User: The target is an SDR family NAD(P)-dependent oxidoreductase from Bacillota, possibly just one domain of it.

Target sequence: MKNILITGAANGIGYYLARQLLSEGYNVTVLDLKTDNLSSLCEEYDSLFSLTCDVRDLKQMEICVSKSVKKYGSIDCAVHNA

Starting antibody Fv, each chain numbered sequentially: VH: QVQLVQSGAEVKKPGSSVKVSCKASGGDFRGSFFSWVRQAPGQGLEWMGSIALSSRTANYAQKFQGRVTITADESTSTAYMELSSLRSEDTAVYYCARKDQSANQHWGQGTLVTVSS VL: DIQMTQSPSSVSASVGDRVTITCRASQGTRYRVNWYQQKPGKAPKLLIYANSNLQSGVPSRFSGSGSGTDFTLTISSLQPEDFATYYCQQPGKPRTFGQGTKVEIK

A model of the two together, with the target as the first chain:
């Protein structure tokens, strides 16, 4: 099962990309500074994993990527939208 | 550790209402959603509805539309389900379930509601 | 609404057996299927989400697969603690459960 990581996906174009990928059967990890907008999408798709992350902070980024890999396996595609 | 503790068992008369509470401890309350699922004696699971806490948007199964209200109180970390116009077939164990943004699910212990004249 | 039909309704099996439970959706769904275990008097427990993702803490003898309208839960080697009722669920709007499959000791 493919693991797609998207930054900046709690709002705007990133949100709709995440929703589309979830609907196509991908596991999706979302990184954003604010993730509370994602609760409805989490209700709709069980394969959404969202993490609060400041992508400008390399330590936070490393931690979040590690969590995504632990949950879904290696990242097959990363979309930097933030 | 996320834990969900539901209110106690209730006996109700037909035509009345019941409001079941589900108090969450631990975890980020706002970033999750709560679902209500019931199970009549000897029967399978039946989804009733849910509330997404960030938007306070509730969704209901069509069967319960007009009789069920699902709400939440962030200050007390408590979700509620109120079912009105009770009938004998509403006798069931009512469960709350919480899903956080890490895809973890937690379930309450269940609340038996008995509707009897 | 998408109806979920499980088969079989019950399975009589021995410890060590391979058990397969199927779930069929009444129409194709873009949603993936979840699988739950329930023991008498207890709340349901999530085993598998989005067809094949194993929930944390669930033993690796549980696996899920499926596509289109046909979905499967497999227990590769049945253990004493696995005697329970199993439900599939499609997580659409509304969410719908299968009617359940009871796995009993032979």
């Amino acid at each position: 099962m493919k693991n797609i990581l998207i930054t900046g996906a709690a709002n705007g174009i990133g949100y709709y990309l995440a929703r589309q990928l979830l609907s196509e059967g991908y596991n999706v990890t979302v990184l954003d500074l604010k993730t509370d907008n994602l609760s409805s999408l989490c209700e709709e798709y069980d394969s959404l994993f969202s993490l609060t992350c400041d992508v400008r902070d390399l330590k936070q980024m490393e931690i979040c990527v590690s969590k995504s890999v632990k949950k879904y396996g290696s990242i097959d595609c990363a979309v930097h939208n933030a | 550790q996320v834990q969900l503790v539901q209110s106690g068992a209730e006996v109700k008369k037909p035509g009345s209402s019941v409001k079941v509470s589900c108090k969450a401890s631990g975890g980020d309350f706002r970033g999750s959603f709560f679902s209500w699922v019931r199970q009549a004696p000897g029967q399978g699971l039946e989804w009733m509805g849910s509330i997404a806490l960030s938007s306070r948007t509730a969704n209901y199964a069509q069967k319960f539309q007009g009789r069920v209200t699902i709400t939440a109180d962030e200050s007390t970390s408590t979700a509620y389900m109120e079912l009105s116009s009770l009938r004998s077939e509403d006798t069931a164990v009512y469960y709350c379930a919480r899903k956080d943004q890490s895809a973890n699910q937690h379930w309450g212990q269940g609340t038996l509601v008995t509707v009897s004249s | 609404d998408i109806q979920m039909t499980q088969s079989p309704s019950s399975v009589s099996a021995s410890v060590g057996d391979r058990v397969t439970i199927t779930c069929r959706a009444s129409q194709g769904t873009r949603y993936r299927v979840n699988w739950y275990q329930q023991k008498p008097g207890k709340a349901p427990k999530l085993l598998i989400y989005a067809n094949s993702n194993l929930q944390s803490g669930v033993p690796s003898r549980f696996s899920g697969s499926g596509s289109g309208t046909d979905f499967t839960l497999t227990i590769s080697s049945l253990q004493p603690e696995d005697f329970a009722t199993y439900y599939c669920q499609q997580p659409g709007k509304p969410r719908t459960f299968g009617q359940g499959t009871k796995v009993e000791i032979k």

Model: All structures and binding outcomes here are computed, and none has been checked by experiment.

User: What is the net effect of L:R30Q/L:N34E/L:S52N on binding?

Model: A large predicted loss, with no reliable pose. In the parent, the best design so far, light-chain L:R30 forms a salt bridge with target E44, L:N34 hydrogen-bonds to D46, and L:S52 grazes M1. Removing a favorable charge and placing an acid beside D46 could both hurt. Target residues carry no prefix throughout.

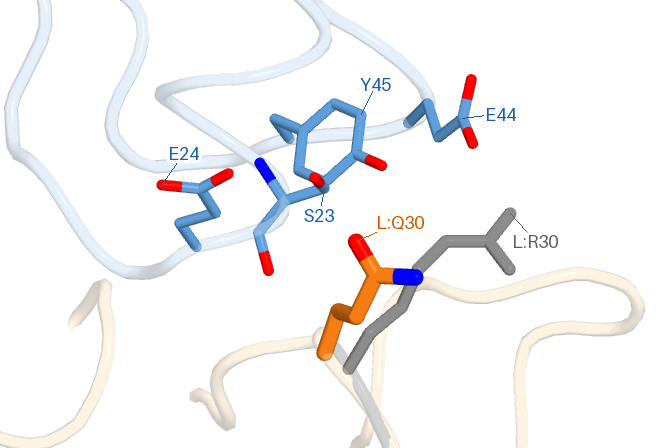
L:R30Q overlaid on the parent's pose near S23, E24, E44 and Y45, with the old side chain gray, the new one orange and target residues blue. Dashes in these pictures mark polar contacts in a single prediction; the discussion ignores those that don't recur across predictions.

User: What's the binding outcome of H:S55K/L:Y31R?

Model: No meaningful shift is predicted. In CDR-L1, L:Y31 hydrogen-bonds to E44 and rests against E44 and Y45. Arginine gives up that packing for a salt bridge and backbone hydrogen bond to E44, apparently an even trade. Heavy-chain position 55 only brushes S40 either way.

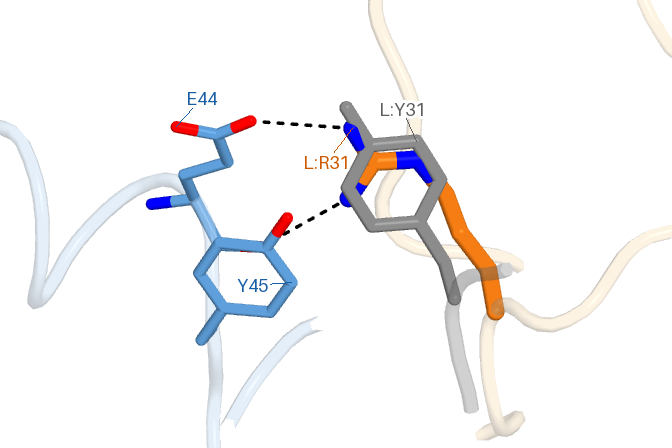
L:Y31R with target E44 and Y45.

User: Up, down or flat: binding after H:G31T/L:R30V?

Model: Down, by prediction, and the pose is uncertain. Valine can reproduce neither the L:R30 salt bridge to E44 nor its hydrogen bond to Y45. H:G31 in CDR-H1 hardly reaches S39, and this pairing cannot show whether threonine there adds to the loss.

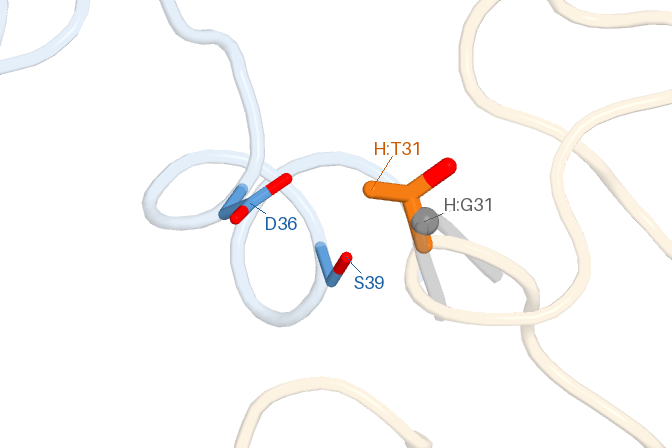
H:G31T with target D36 and S39.

User: Does H:S54R/H:N59T/L:Y31R improve binding?

Model: No, predicted binding is far worse, and the complex cannot be placed reliably. H:S54 in CDR-H2 hydrogen-bonds to S39 and the D36 backbone, a close fit that a long arginine may disrupt. L:Y31R was tolerated earlier, but H:N59T, at the edge of E43, could share the blame.

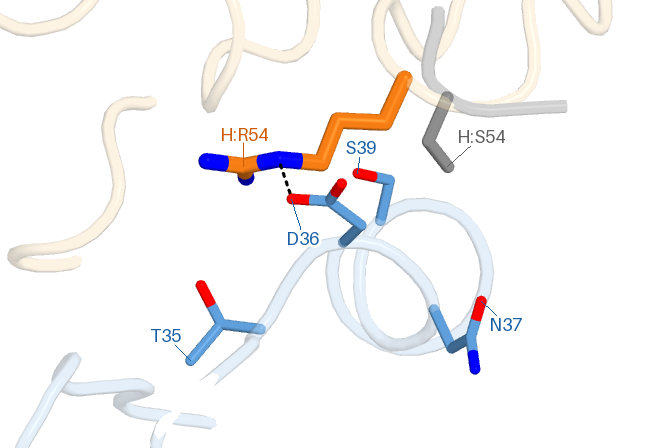
H:S54R with target T35, D36, N37 and S39.

User: Is H:S102E/L:Y31R a help, a hindrance or neither?

Model: Neither, in the model. H:S102 in CDR-H3 lies against F49, and its backbone hydrogen-bonds to K71. Glutamate keeps both, reaches L51 and forms a salt bridge with K67, while L:R31 again pairs with E44. The added contacts bring no evident benefit.

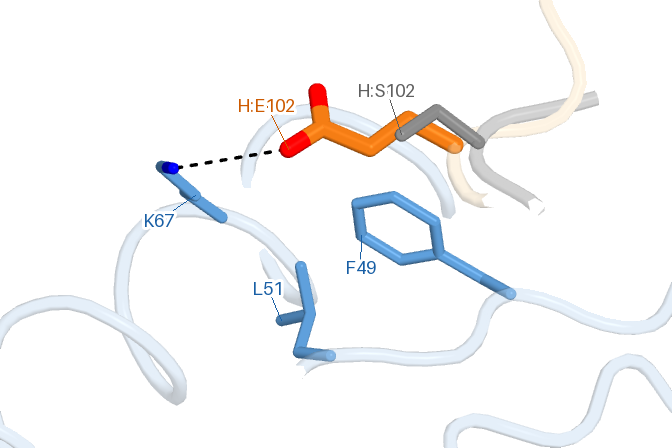
H:S102E with target F49, L51 and K67.

User: Does H:G31N/L:N34E bind more tightly than the parent?

Model: No, it is predicted to be much weaker, with no dependable pose. H:G31 makes little contact, whereas L:N34 hydrogen-bonds to D46. Both mutants containing L:N34E fare badly, which suggests repulsion between the two carboxylates, though neither isolates it.

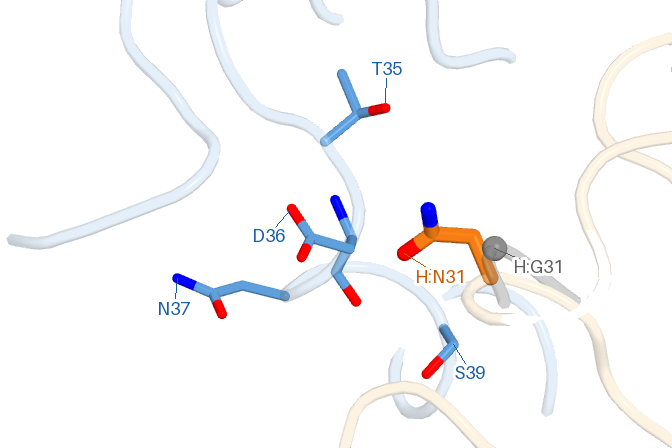
H:G31N overlaid on the parent's pose near target T35, D36, N37 and S39.

User: What net effect does L:R32V/L:N53F have?

Model: A large loss in predicted binding, leaving the pose unresolved. L:R32 skims E24 and G25, and L:N53 in CDR-L2 hydrogen-bonds to N27. Phenylalanine cannot make that bond, and valine removes a positive charge near an acid, so either could matter.

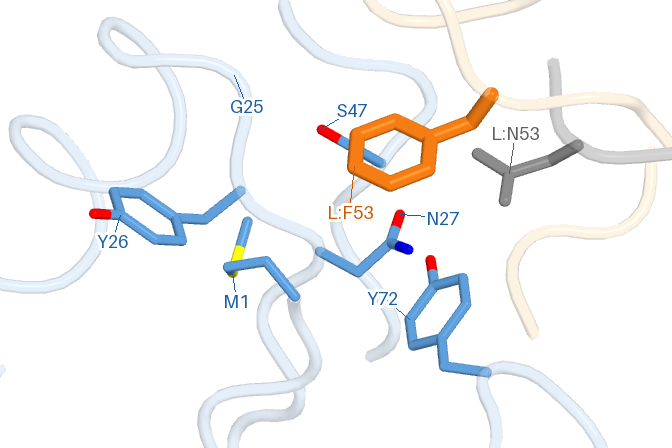
L:N53F with target M1, G25, N27, S47 and Y72.

User: What's the outcome of H:G31T/L:Y31N?

Model: No meaningful predicted shift. H:T31 just reaches D36. L:N31 loses the tyrosine's hold on E44 and Y45, though L:R32 now meets Y45, and a few heavy-chain contacts lapse. The tyrosine thus seems dispensable, and tolerance of H:G31T points toward L:R30V as the earlier problem.

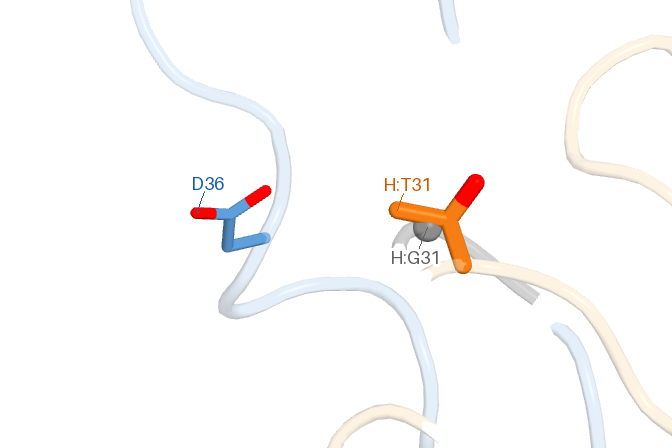
H:G31T with target D36.

User: Up, down or flat after H:Q101L/L:Y31R?

Model: Flat, as computed. H:Q101 in CDR-H3 hydrogen-bonds to T35. Leucine trades that bonding for nonpolar contact with T35, L38 and C42, keeping the backbone-to-backbone hydrogen bond with S50. L:R31 again bridges to E44, and the exchanges seem to balance.

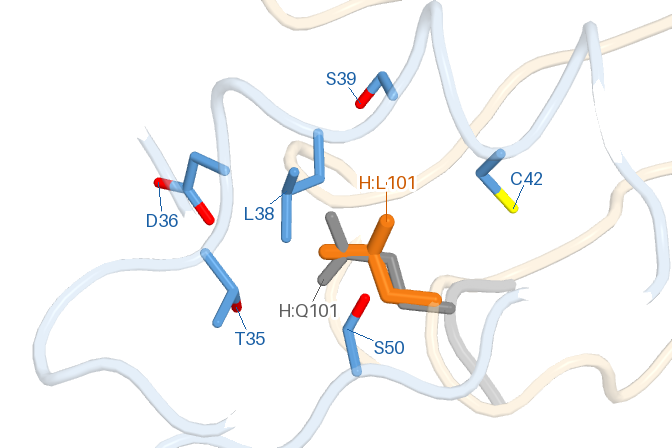
H:Q101L with target T35, L38, C42 and S50.

User: Does H:S102W/H:A103V/L:N53S improve binding?

Model: No, the prediction is far worse and yields no trustworthy pose. H:S102 lies against F49, and H:A103 sits just off D46, L48 and K71, so enlarging both may crowd CDR-H3. The shorter L:S53 may also miss the hydrogen bond to N27.

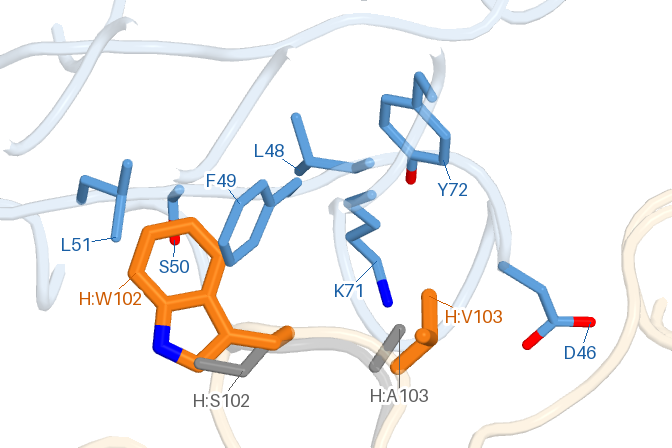
H:S102W/H:A103V overlaid on the parent's pose near target D46, L48, F49 and K71.

User: What's your verdict on H:F33V/H:Q101L/L:Y31R?

Model: A large predicted help, and this becomes the parent. H:Q101L/L:Y31R alone was neutral, so H:F33V makes the difference in this background. Valine in CDR-H1 touches C42 and E43 just as phenylalanine did, so the contacts don't explain the gain; perhaps the smaller side chain lets the target's helix seat better. H:L101 meets T35, L38 and C42, L:R31 has no stable contact, and L:R95 gains a salt bridge to D46, as it also did without H:F33V.

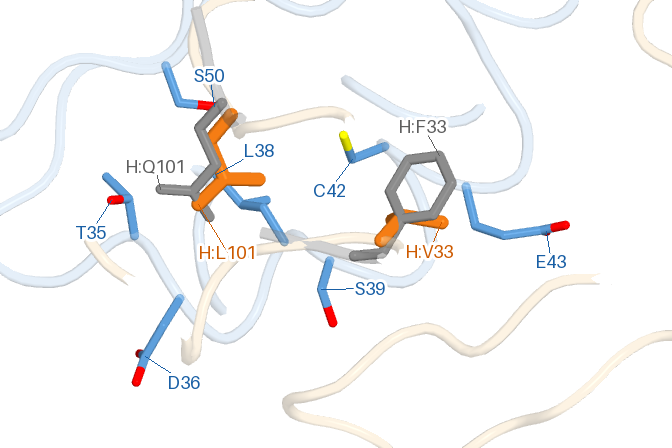
H:F33V/H:Q101L with target T35, L38, C42, E43 and S50.

User: Does H:A52L/H:S54I/L:R30T bind more tightly than this parent?

Model: No, predicted binding is weaker. H:L52 extends its contact from S39 to S40 and E43, but H:I54 merely leans on D36, losing the serine's hydrogen bonds to D36 and S39. L:R30, by now only skirting S23 and E24, gives way to a threonine that bonds to the S23 backbone. The lost bonds at H:54 are a plausible cause.

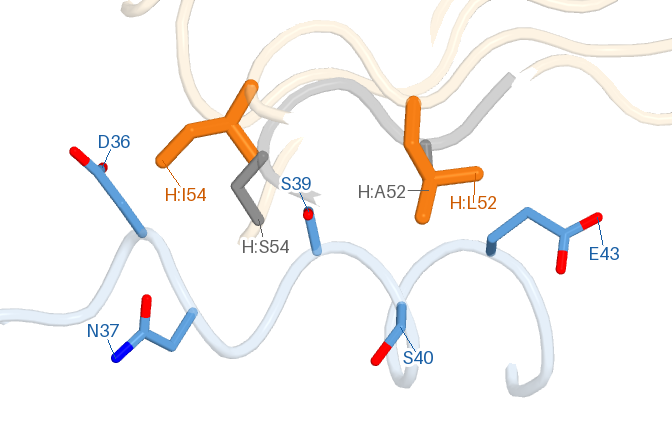
H:A52L/H:S54I with target D36, S39, S40 and E43.

User: What is the net effect of H:D100W/L:R30Q/L:A50M?

Model: A large predicted loss, without a credible pose. All three original residues make only glancing contact: H:D100 with C42, L:R30 with S23 and E24, and L:A50 with M1 and S47. Those contacts explain little, though tryptophan and methionine may be too bulky.

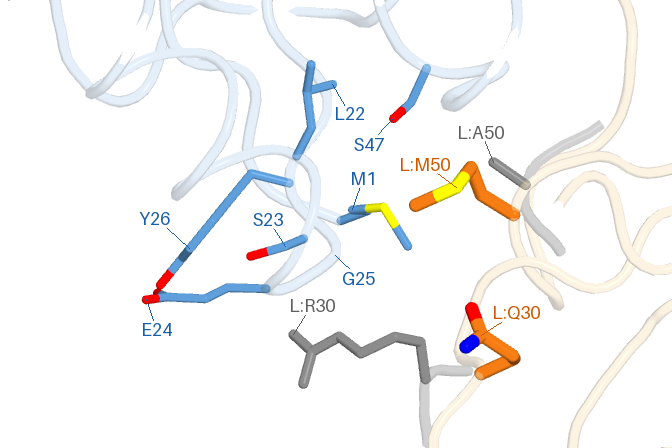
L:A50M/L:R30Q with target M1, S23, E24 and S47.

User: What's the binding outcome of H:L101H/H:A103G?

Model: A large predicted reduction. Histidine keeps the backbone pairing with S50 and still touches T35 and C42, but loses L38. Glycine withdraws from D46 and L48 and may loosen CDR-H3. Polarity at H:101 alone is an incomplete explanation, since glutamine was as good as leucine earlier.

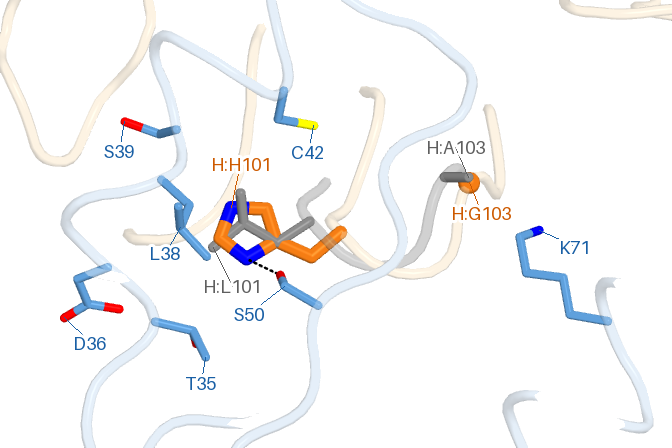
H:L101H/H:A103G with target T35, L38, C42, S50 and K71.

User: Up, down or flat after H:S54D/H:S55K?

Model: Up, by prediction, and both substitutions carry forward. H:D54 gives up the serine's bond to D36 but nestles against N37, hydrogen-bonding to the side chains and backbones of S39 and S40. A short carboxylate suits such a cluster of donors near the start of a helix. H:K55 loses the hydrogen bond H:S55 makes to S40 in this parent, so aspartate is the likelier contributor, though it is not tested alone.

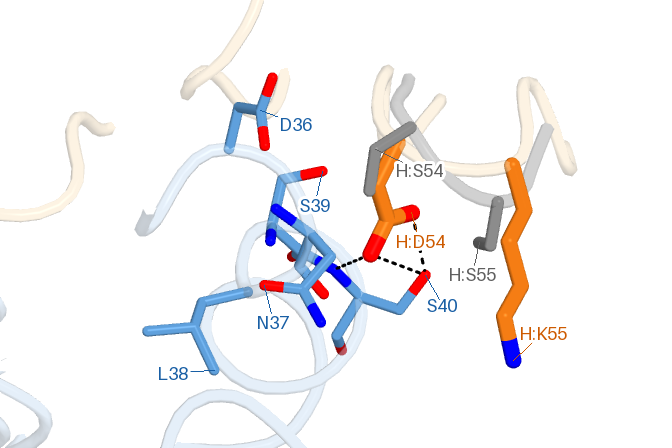
H:S54D/H:S55K with target D36, N37, S39 and S40.

User: Does L:Y49W/L:P91M improve binding?

Model: No, it makes predicted binding far worse. Framework residue L:Y49 lies against D46, S47 and Y72, whereas tryptophan shifts to K71 and Y72. Methionine, replacing a marginally contacting proline in CDR-L3, presses against D46. L:N53 loses N27 and Y72, and L:R95 loses its D46 salt bridge, suggesting that the added bulk displaces neighboring contacts.

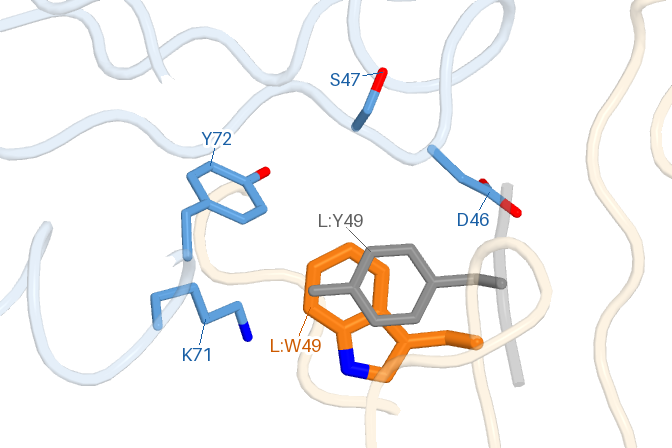
L:Y49W with target D46, S47, K71 and Y72.

User: Is H:S102T/L:R95Y a help, a hindrance or neither?

Model: Neither, according to the prediction. Threonine preserves the serine's contacts with F49 and K71. Tyrosine in CDR-L3 keeps the arginine's hydrogen bond to the E43 backbone but drops the D46 salt bridge, which therefore looks nonessential.

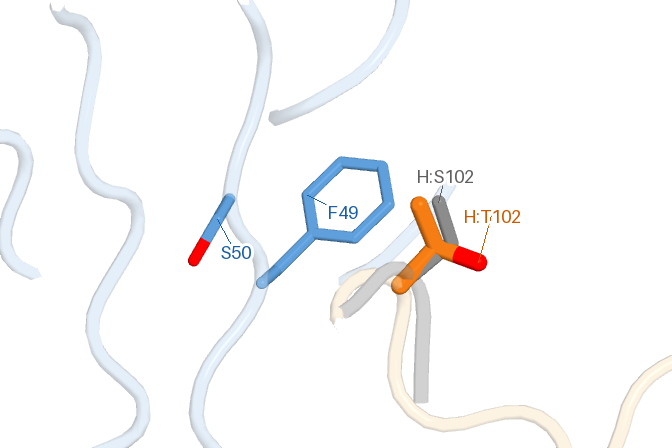
H:S102T with target F49 and S50.

User: Does H:G31T/H:S102E bind more tightly than the parent?

Model: Yes, it is predicted to, and both substitutions are kept. Where glycine only grazed S39, H:T31 rests against D36. H:E102 retains F49 and the backbone bond to K71 and adds L51, this time without a K67 salt bridge. The extra packing may explain the gain, but neither substitution is isolated. Each appeared in a neutral mutant earlier, so the combination or the background seems to matter.

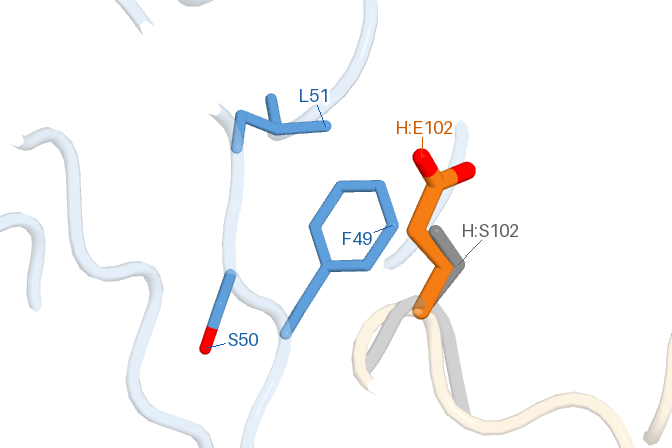
H:S102E with target F49, S50 and L51.

User: Which design is best overall?

Model: That one, carrying H:G31T/H:F33V/H:S54D/H:S55K/H:Q101L/H:S102E/L:Y31R. Its modelled interface is confident, and its predicted binding is far better than the starting design's.

Final sequence: VH: QVQLVQSGAEVKKPGSSVKVSCKASGGDFRTSVFSWVRQAPGQGLEWMGSIALDKRTANYAQKFQGRVTITADESTSTAYMELSSLRSEDTAVYYCARKDLEANQHWGQGTLVTVSS VL: DIQMTQSPSSVSASVGDRVTITCRASQGTRRRVNWYQQKPGKAPKLLIYANSNLQSGVPSRFSGSGSGTDFTLTISSLQPEDFATYYCQQPGKPRTFGQGTKVEIK

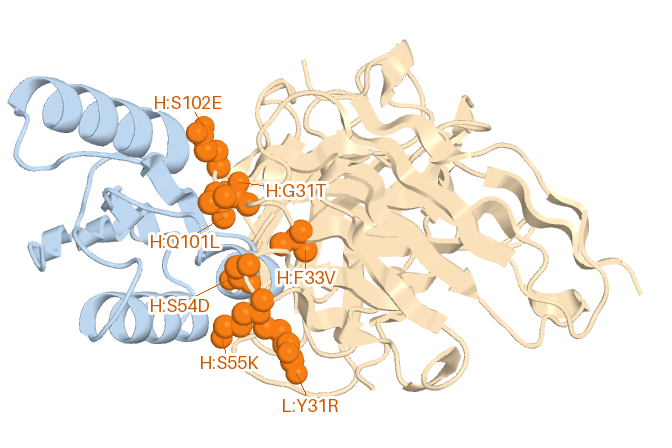
The whole final complex, with the target pale blue, the binder pale orange and side chains that differ from the start as orange spheres.

User: What does this target want from a binder?

Model: The predictions favor a close heavy-chain fit along the target's S39 to E43 helix. The clearest preference is valine over phenylalanine at H:33, against C42 and E43. They also favor a short hydrogen-bonding residue at H:54, with aspartate in the best design, while H:S50 and H:N59 bond to E43. In CDR-H3, H:L101 covers T35, L38 and C42 and pairs its backbone with S50. H:E102 against F49 and L51 is favored together with H:T31 against D36.

Around D46, the predictions favor positive or neutral polar partners, namely H:K99 and L:N34, with L:Y49 alongside and L:N53 bonding to N27. L:31 and L:95 appear more forgiving.

Based on mutants with several substitutions each, the predictions argue against an acid at L:34, arginine or isoleucine at H:54, replacing L:R30, L:N53 or H:A103, and tryptophan at H:100, H:102 or L:49.